# Stepwise mutation of a minibinder against an archaeal ribosomal-protein-alanine acetyltransferase

The target is ribosomal-protein-alanine acetyltransferase from Archaea.

Target sequence: MSRLVRIRPFELDDSREILEIEEAVFHEPNPLLYAMIESRPMEGFIVAEEGGEVVGYLLGALYMDEARILLLAVKEGYRRRGIGSMLVKEYVDSVRGRASMVRLEVRASNLAAQTFYFKQGFKFLGMVSNYYRNGDNAYIMVKPMENMTLLL

Starting binder: MSERERRRRERIEALVDEFLRALSVEDLADILAGNFEEIRRFKERGEEPSEELKERIRRKGERVARAFGSEMDEEFYRELVRVLAEIFL

The predicted pose of the binder on its target:
């Protein structure tokens, strides 16, 4: 019996499961996630599914030649199974040839997330002071892409 | 179009790009949540952004960098809302 994880585009029927994950992970409603569900699926909205259950999601946005991971969450109890890296890999692959880099922000205090993205080939680019509402700083991390048109 | 107009447009586009890259996910949520219908009306019918939306954007710009405050004119707001619609709608 295989319990394979499948990465696929967001579908409207995923909405409740995604909102449950978002609330558990972020501990408060995330207006961006609600807004994205309301505005219909965009290209960078993908989910991880196991046995018919949504167990994670990623929300990315592509603007010009820069892709940005805005949200990434994995359901409690499903972490440390590589689901987060599967989501990131799928998104990175989906923007290959269109983006010169993939960018994200992590809290300076969140060493686990920093380590996770470092292992995915992201590098520290810089720090932004008072980036988050509570005043926490952010590290900006980027993954350079294999887009020859951007080797200028 | 004149060279002066072209350079001004390019400057506005660069400022919008820089501004968007400086916004946190929380900032994006504050701008977008509850405002998608207004942004959609701008995209679909050309309805100018409301003063309330512009003020919300302005406050985020002041947090990010003081230099943005002096360059956030009507053309900046229109271009920013256009790009937000392009990304999220």
């Amino acid at each position: 019996m295989s319990r394979l994880v499948r990465i696929r585009p967001f579908e409207l029927d995923d909405s409740r499961e995604i909102l449950e994950i978002e609330e558990a992970v972020f501990h408060e409603p995330n207006p961006l996630l609600y807004a994205m569900i309301e505005s219909r699926p965009m290209e960078g909205f993908i989910v991880a599914e196991e046995g018919g259950e949504v167990v994670g999601y990623l929300l990315g946005a592509l603007y010009m030649d820069e892709a940005r991971i805005l949200l990434l969450a994995v359901k409690e109890g499903y972490r440390r199974r590589g689901i987060g890296s599967m989501l990131v890999k799928e998104y990175v692959d989906s923007v290959r040839g269109r983006a010169s880099m993939v960018r994200l922000e992590v809290r300076a205090s969140n060493l686990a997330a920093q380590t996770f993205y470092f292992k995915q080939g992201f590098k520290f680019l810089g720090m932004v002071s008072n980036y988050y509402r509570n005043g926490d700083n952010a590290y900006i991390m980027v993954k350079p892409m294999e887009n020859m048109t951007l080797l200028l | 179009m004149s060279e002066r107009e072209r350079r001004r447009r390019e400057r506005i586009e660069a400022l919008v790009d820089e501004f968007l890259r400086a916004l946190s996910v929380e900032d994006l949520a504050d701008i977008l949540a509850g405002n998608f219908e207004e942004i959609r009306r701008f995209k679909e019918r050309g309805e100018e952004p409301s003063e309330e939306l512009k003020e919300r954007i302005r406050r985020k710009g002041e947090r990010v960098a003081r230099a943005f405050g002096s360059e956030m004119d009507e053309e900046f707001y229109r271009e920013l809302v256009r790009v937000l619609a392009e990304i999220f709608l």

All structures and binding outcomes here are computed, and none comes from measurement.

## 1. L20F+L28R+R40M

Binder Leu20 rests against target Tyr63, while Leu28 grazes target Arg68 and Leu70, and Arg40 grazes target Ser39. In the presence of L20F+L28R+R40M, predicted binding appears diminished. The mutant cannot be placed reliably on the target, so its contacts offer no explanation. The starting design remains the reference.

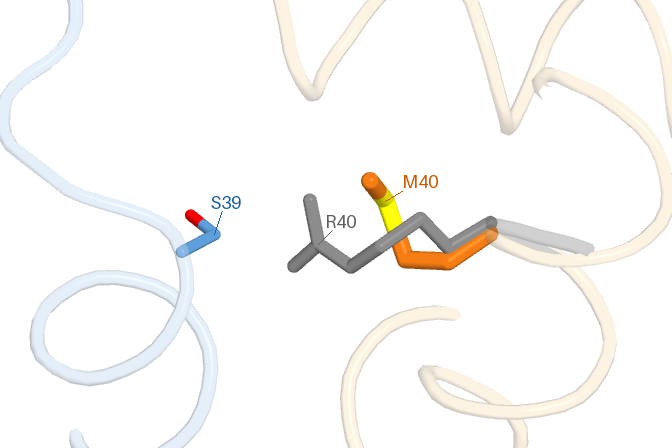
R40M near target Ser39, with the mutant laid onto the earlier pose; old side chains are gray, new ones orange and target residues blue. Dashes in these pictures mark polar contacts in a single prediction; only those that persist from model to model count as bonds in the text.

## 2. A29G

Ala29, in the binder's second helix, lies against target Pro31 and Leu32. The A29G mutant is predicted to bind more avidly and becomes the reference. Gly29 only brushes those residues, and binder Leu28 now meets target Leu32, although Asp17 and Leu20 lose their packing with target Tyr63. Removing the methyl group may let the helix settle more comfortably.

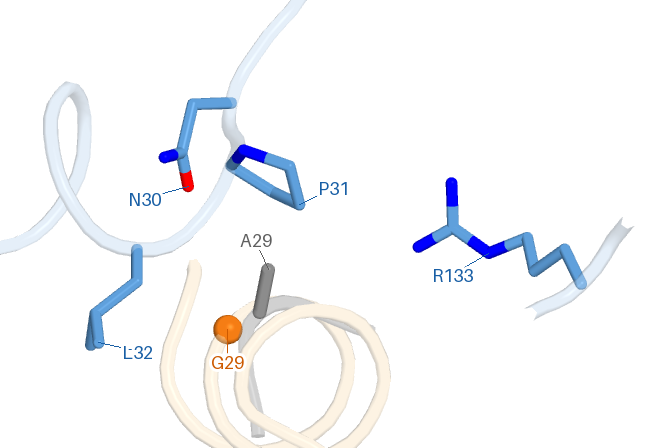
A29G with target Asn30, Pro31, Leu32 and Arg133.

## 3. E26F

Binder Glu26 contacts and hydrogen-bonds to target Arg133, but also sits near the like-charged target Glu28. As for E26F, predicted binding stays where it was, and the mutation is not kept. Phe26 leans on target Tyr132 instead. Aromatic packing and relief of repulsion may offset the lost hydrogen bonds.

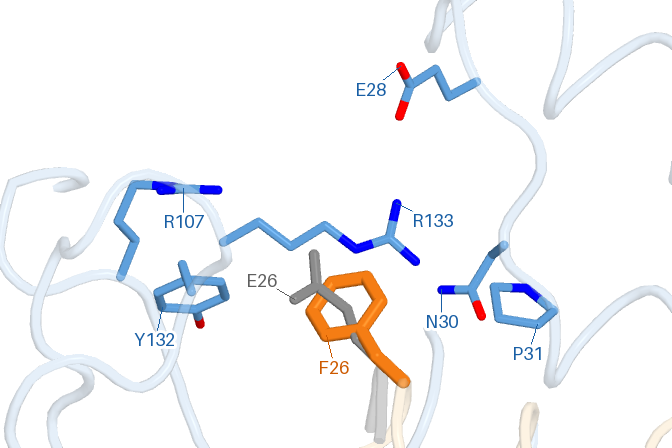
E26F with target residues including Glu28, Tyr132 and Arg133.

## 4. R40E

Arg40, in the binder's third helix, has no persistent target contact. With R40E, computed binding holds steady, and the reference stands. Binder Glu40 forms a salt bridge with the target's own Arg40, but a peripheral ion pair probably gains little over contact with water.

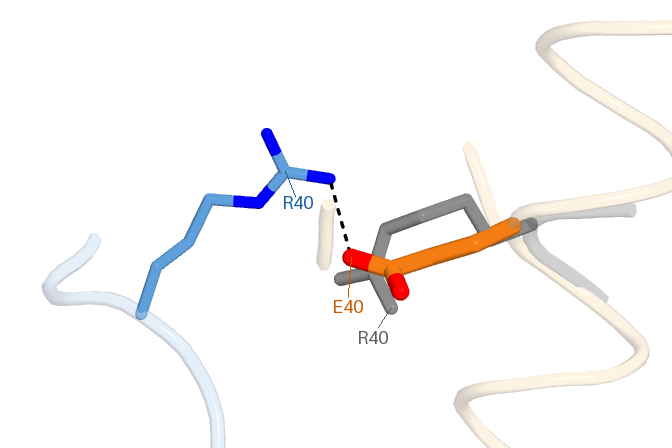
R40E with target Arg40.

## 5. R21E+L28F+L32M

Binder Arg21 forms a salt bridge with target Glu66 and a backbone hydrogen bond to target Arg103. Leu28 contacts target Leu32, and binder Leu32 grazes target Leu32 and Ala35. With R21E+L28F+L32M, predicted binding comes out much weaker than for the reference, and the set is dropped. No reliable bound arrangement emerges. Reversing the charge beside target Glu66 is a plausible cause, but is not tested alone.

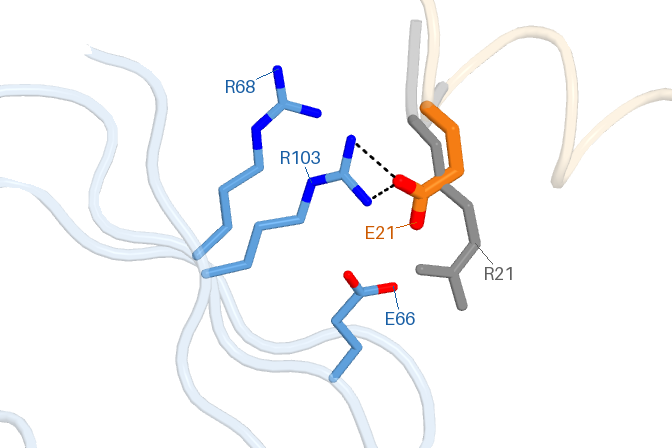
R21E with target Glu66, Arg68 and Arg103.

## 6. F88I

Phe88, in the binder's last helix, fits among target Met36, Met42, Ala61 and Leu70. If the binder acquires F88I, the complex is expected to be far less stable, so Phe88 stays. Ile88 retains only Met36. The shorter, branched side chain apparently cannot span this hydrophobic pocket.

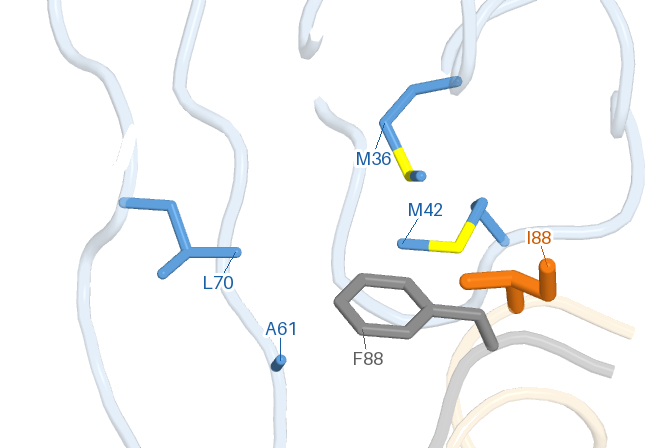
F88I with target Met36, Met42, Ala61 and Leu70.

## 7. F88N

The same Phe88 ring, which links a target helix to the strands, now becomes a small amide. In the presence of F88N, predicted binding appears greatly diminished, and Phe88 again stays. Asn88 also reaches only target Met36. Since nonpolar and polar replacements both fare poorly, the ring's size and shape probably matter beyond hydrophobicity alone.

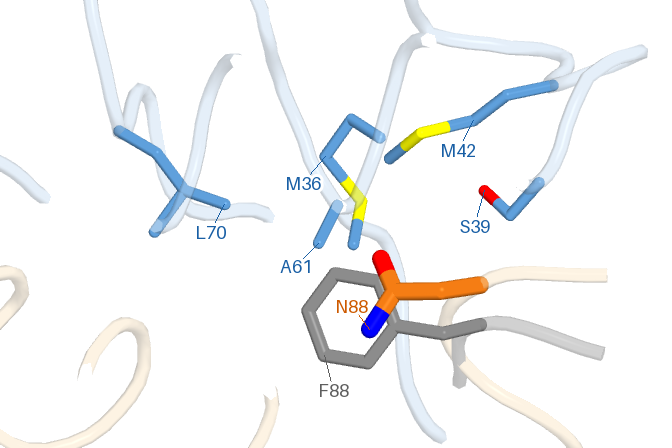
F88N with target Met36, Ser39, Met42, Ala61 and Leu70.

## 8. L23A+V25N+E86V

The backbone of binder Leu23 hydrogen-bonds to target Arg68 and Tyr131. Val25 contacts target Leu32 and Leu70, and Glu86 contacts target Tyr63. The L23A+V25N+E86V mutant is predicted to bind about as well as the reference and is not adopted.

Ala23 keeps only the Arg68 bond, and Val86 has no lasting contact. Asn25 touches target Leu32 and Leu71 and hydrogen-bonds to the target's Leu70 backbone and, through its own backbone, to Tyr131. These gains may balance the losses.

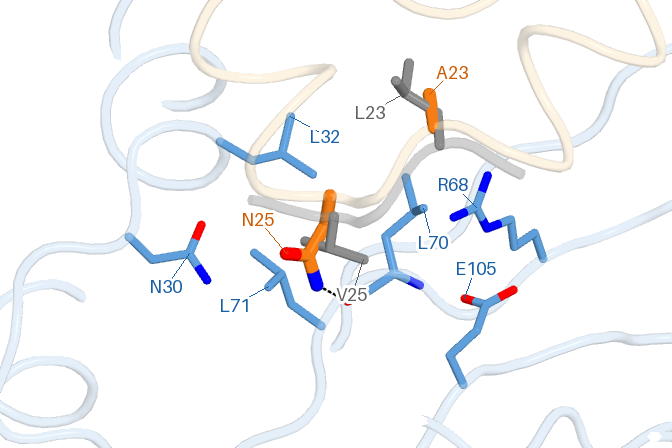
V25N and L23A with target residues including Leu32, Arg68, Leu70 and Leu71.

## 9. R21I+D30L+R82I

Binder Arg21 and Asp30 form salt bridges with target Glu66 and Arg133, respectively, while Arg82 has no stable contact. For R21I+D30L+R82I, predicted binding gets worse, and the reference is retained. Ile21 merely skims target Glu66, Arg68 and Arg103, Leu30 lies against target Pro31 and Arg133, and Ile82 stays uninvolved. Nonpolar contact probably fails to repay the lost salt bridges, though the mutations cannot be weighed separately.

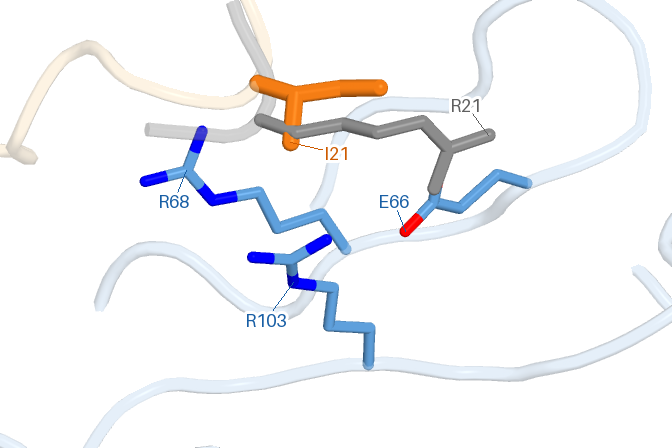
R21I with target Glu66, Arg68 and Arg103.

## 10. A22V

Ala22, at the end of the binder's first helix, grazes target Tyr131. With A22V, modelled binding is essentially unchanged, and the mutation is set aside. Val22 is just as marginal, suggesting that the added bulk finds nothing to fill. A new hydrogen bond from binder Asp17 to target Tyr63 brings no evident benefit.

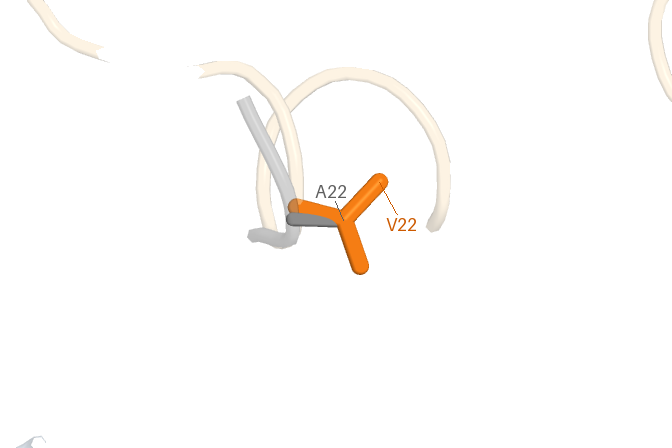
A22V, with no target residue close enough to be drawn.

## 11. F36L

Phe36, in the binder's third helix, rests on target Ala35 and Ser39. With F36L, predicted binding comes out stronger, and this mutant becomes the reference. Leu36 keeps both contacts and adds target Glu38, while the backbone of binder Phe88 gains a hydrogen bond to target Ser39. Binder Leu28 loses its packing with target Leu32. The smaller side chain likely seats better against the target helix.

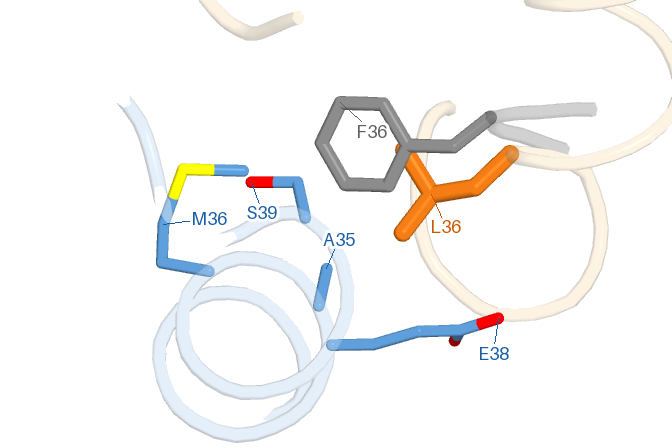
F36L with target Ala35, Met36, Glu38 and Ser39.

## 12. E26F

In the reference carrying A29G+F36L, binder Glu26 forms hydrogen bonds and a salt bridge with target Arg133, still near target Glu28. If the binder acquires E26F, the complex is expected to be about as stable as before, and Glu26 is kept. Phe26 contacts target Asn30, Tyr132 and Arg133. As in step 3, packing seems to substitute for polar bonds without net gain.

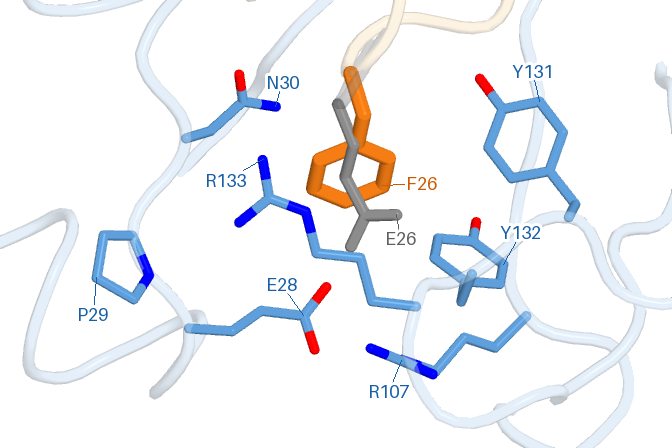
E26F with target residues including Asn30, Tyr132 and Arg133.

## 13. G29A+A33K+I87L

Binder Gly29 brushes target Pro31 and Leu32, Ala33 brushes target Pro31 and Ala35, and Ile87 sits against target Ala61 and Tyr63. In the presence of G29A+A33K+I87L, predicted binding appears sharply diminished, and none is kept.

Ala29 presses on target Pro31 and Leu32 again, Lys33 meets Pro31, and Leu87 loses Ala61. Binder Leu36 also loses target Glu38. Step 2 suggests that restoring alanine contributes, but the other mutations may share the cost.

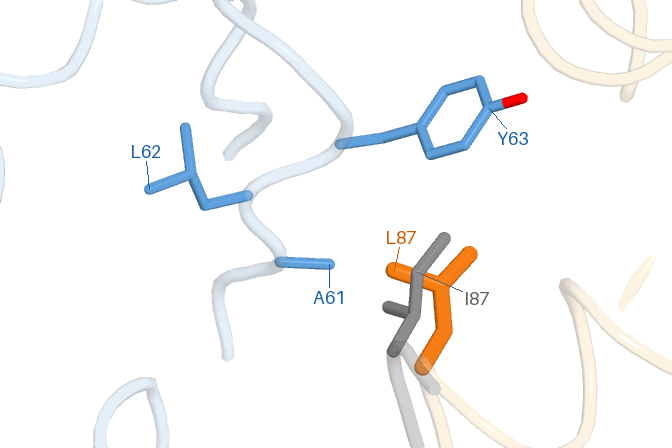
I87L with target Ala61, Leu62 and Tyr63.

## 14. L36R

Binder Leu36 covers target Ala35, Glu38 and Ser39. The L36R mutant is predicted to bind less avidly than the reference and is discarded. Arg36 keeps Ala35 and forms a salt bridge with Glu38, but loses Ser39, as does the backbone of binder Phe88. With both phenylalanine and arginine trailing leucine, compact packing seems to matter more here than bulk or charge pairing.

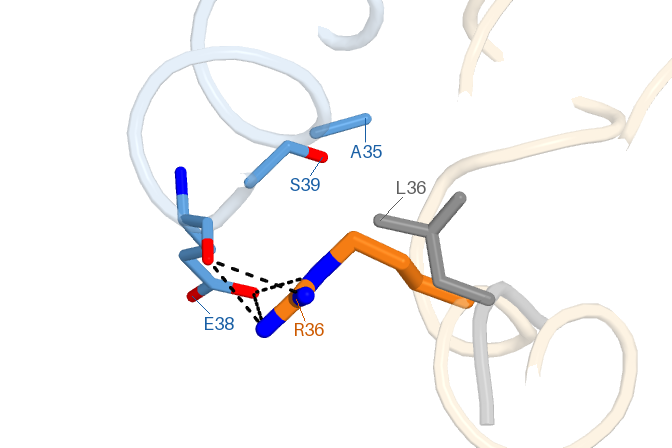
L36R with target Ala35, Glu38 and Ser39.

## 15. D17N+A33L+L80I

Binder Asp17 grazes target Tyr63, Ala33 lightly touches target Pro31 and Ala35 from a loop, and Leu80 has no persistent target contact. For D17N+A33L+L80I, predicted binding gets better, and all three are carried forward.

Asn17 and neighboring Val16 now rest against target Tyr63, and Leu33 spreads over target Pro31, Tyr34 and Ala35. Ile80 remains uninvolved, and binder Arg21 loses its backbone bond to target Arg103. Broader packing at both patches is the likely explanation, though no single mutation can be credited.

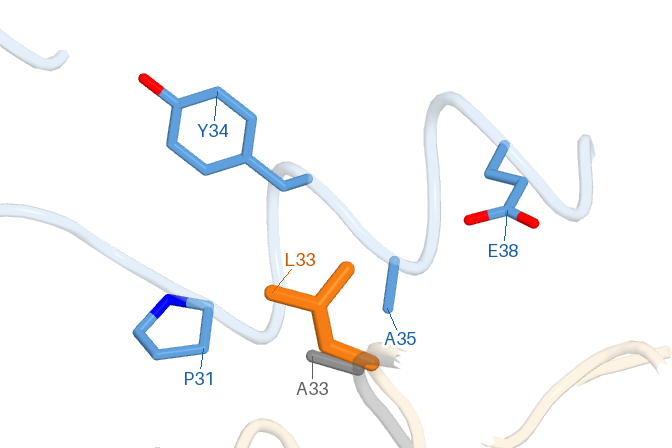
A33L with target Pro31, Tyr34, Ala35 and Glu38.

## Final design and target preferences

The best design carries D17N+A29G+A33L+F36L+L80I. It has a confidently modelled interface and is predicted to bind far better than the starting design.

Final binder: MSERERRRRERIEALVNEFLRALSVEDLGDILLGNLEEIRRFKERGEEPSEELKERIRRKGERVARAFGSEMDEEFYREIVRVLAEIFL

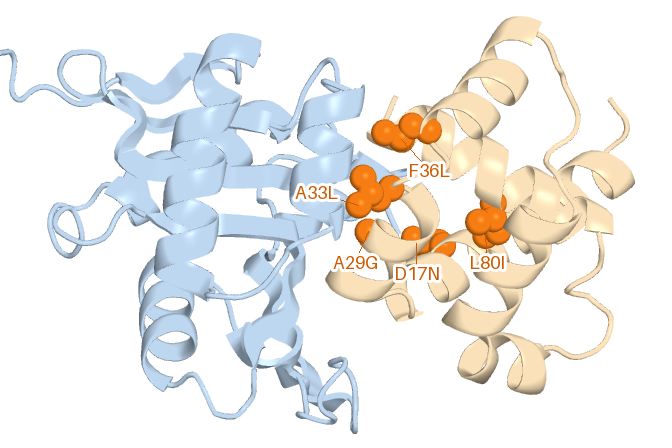
The final complex, with the target pale blue, the binder pale orange and side chains that differ from the start as orange spheres.

The predictions favor a large aromatic side chain at binder position 88, reaching target Met36, Ala61 and Leu70. Along the target helix from Pro31 to Ser39, they favor glycine at binder position 29 and leucine at 36. Leucine also fits at 33, though it is tested only in combination. Binder Val16, Asn17, Leu20, Val83 and Ile87 supply largely nonpolar packing around target Tyr63, and Val25 covers target Leu32 and Leu70.

The salt bridges from binder Arg21 to target Glu66 and from binder Asp30 to target Arg133 appear worth keeping, on the evidence of combined mutations. Binder positions 22, 26 and 40 tolerate the replacements tried without predicted gain. The predictions argue against shrinking Phe88, adding bulk at position 29, or trading the packing of Leu36 for a salt bridge.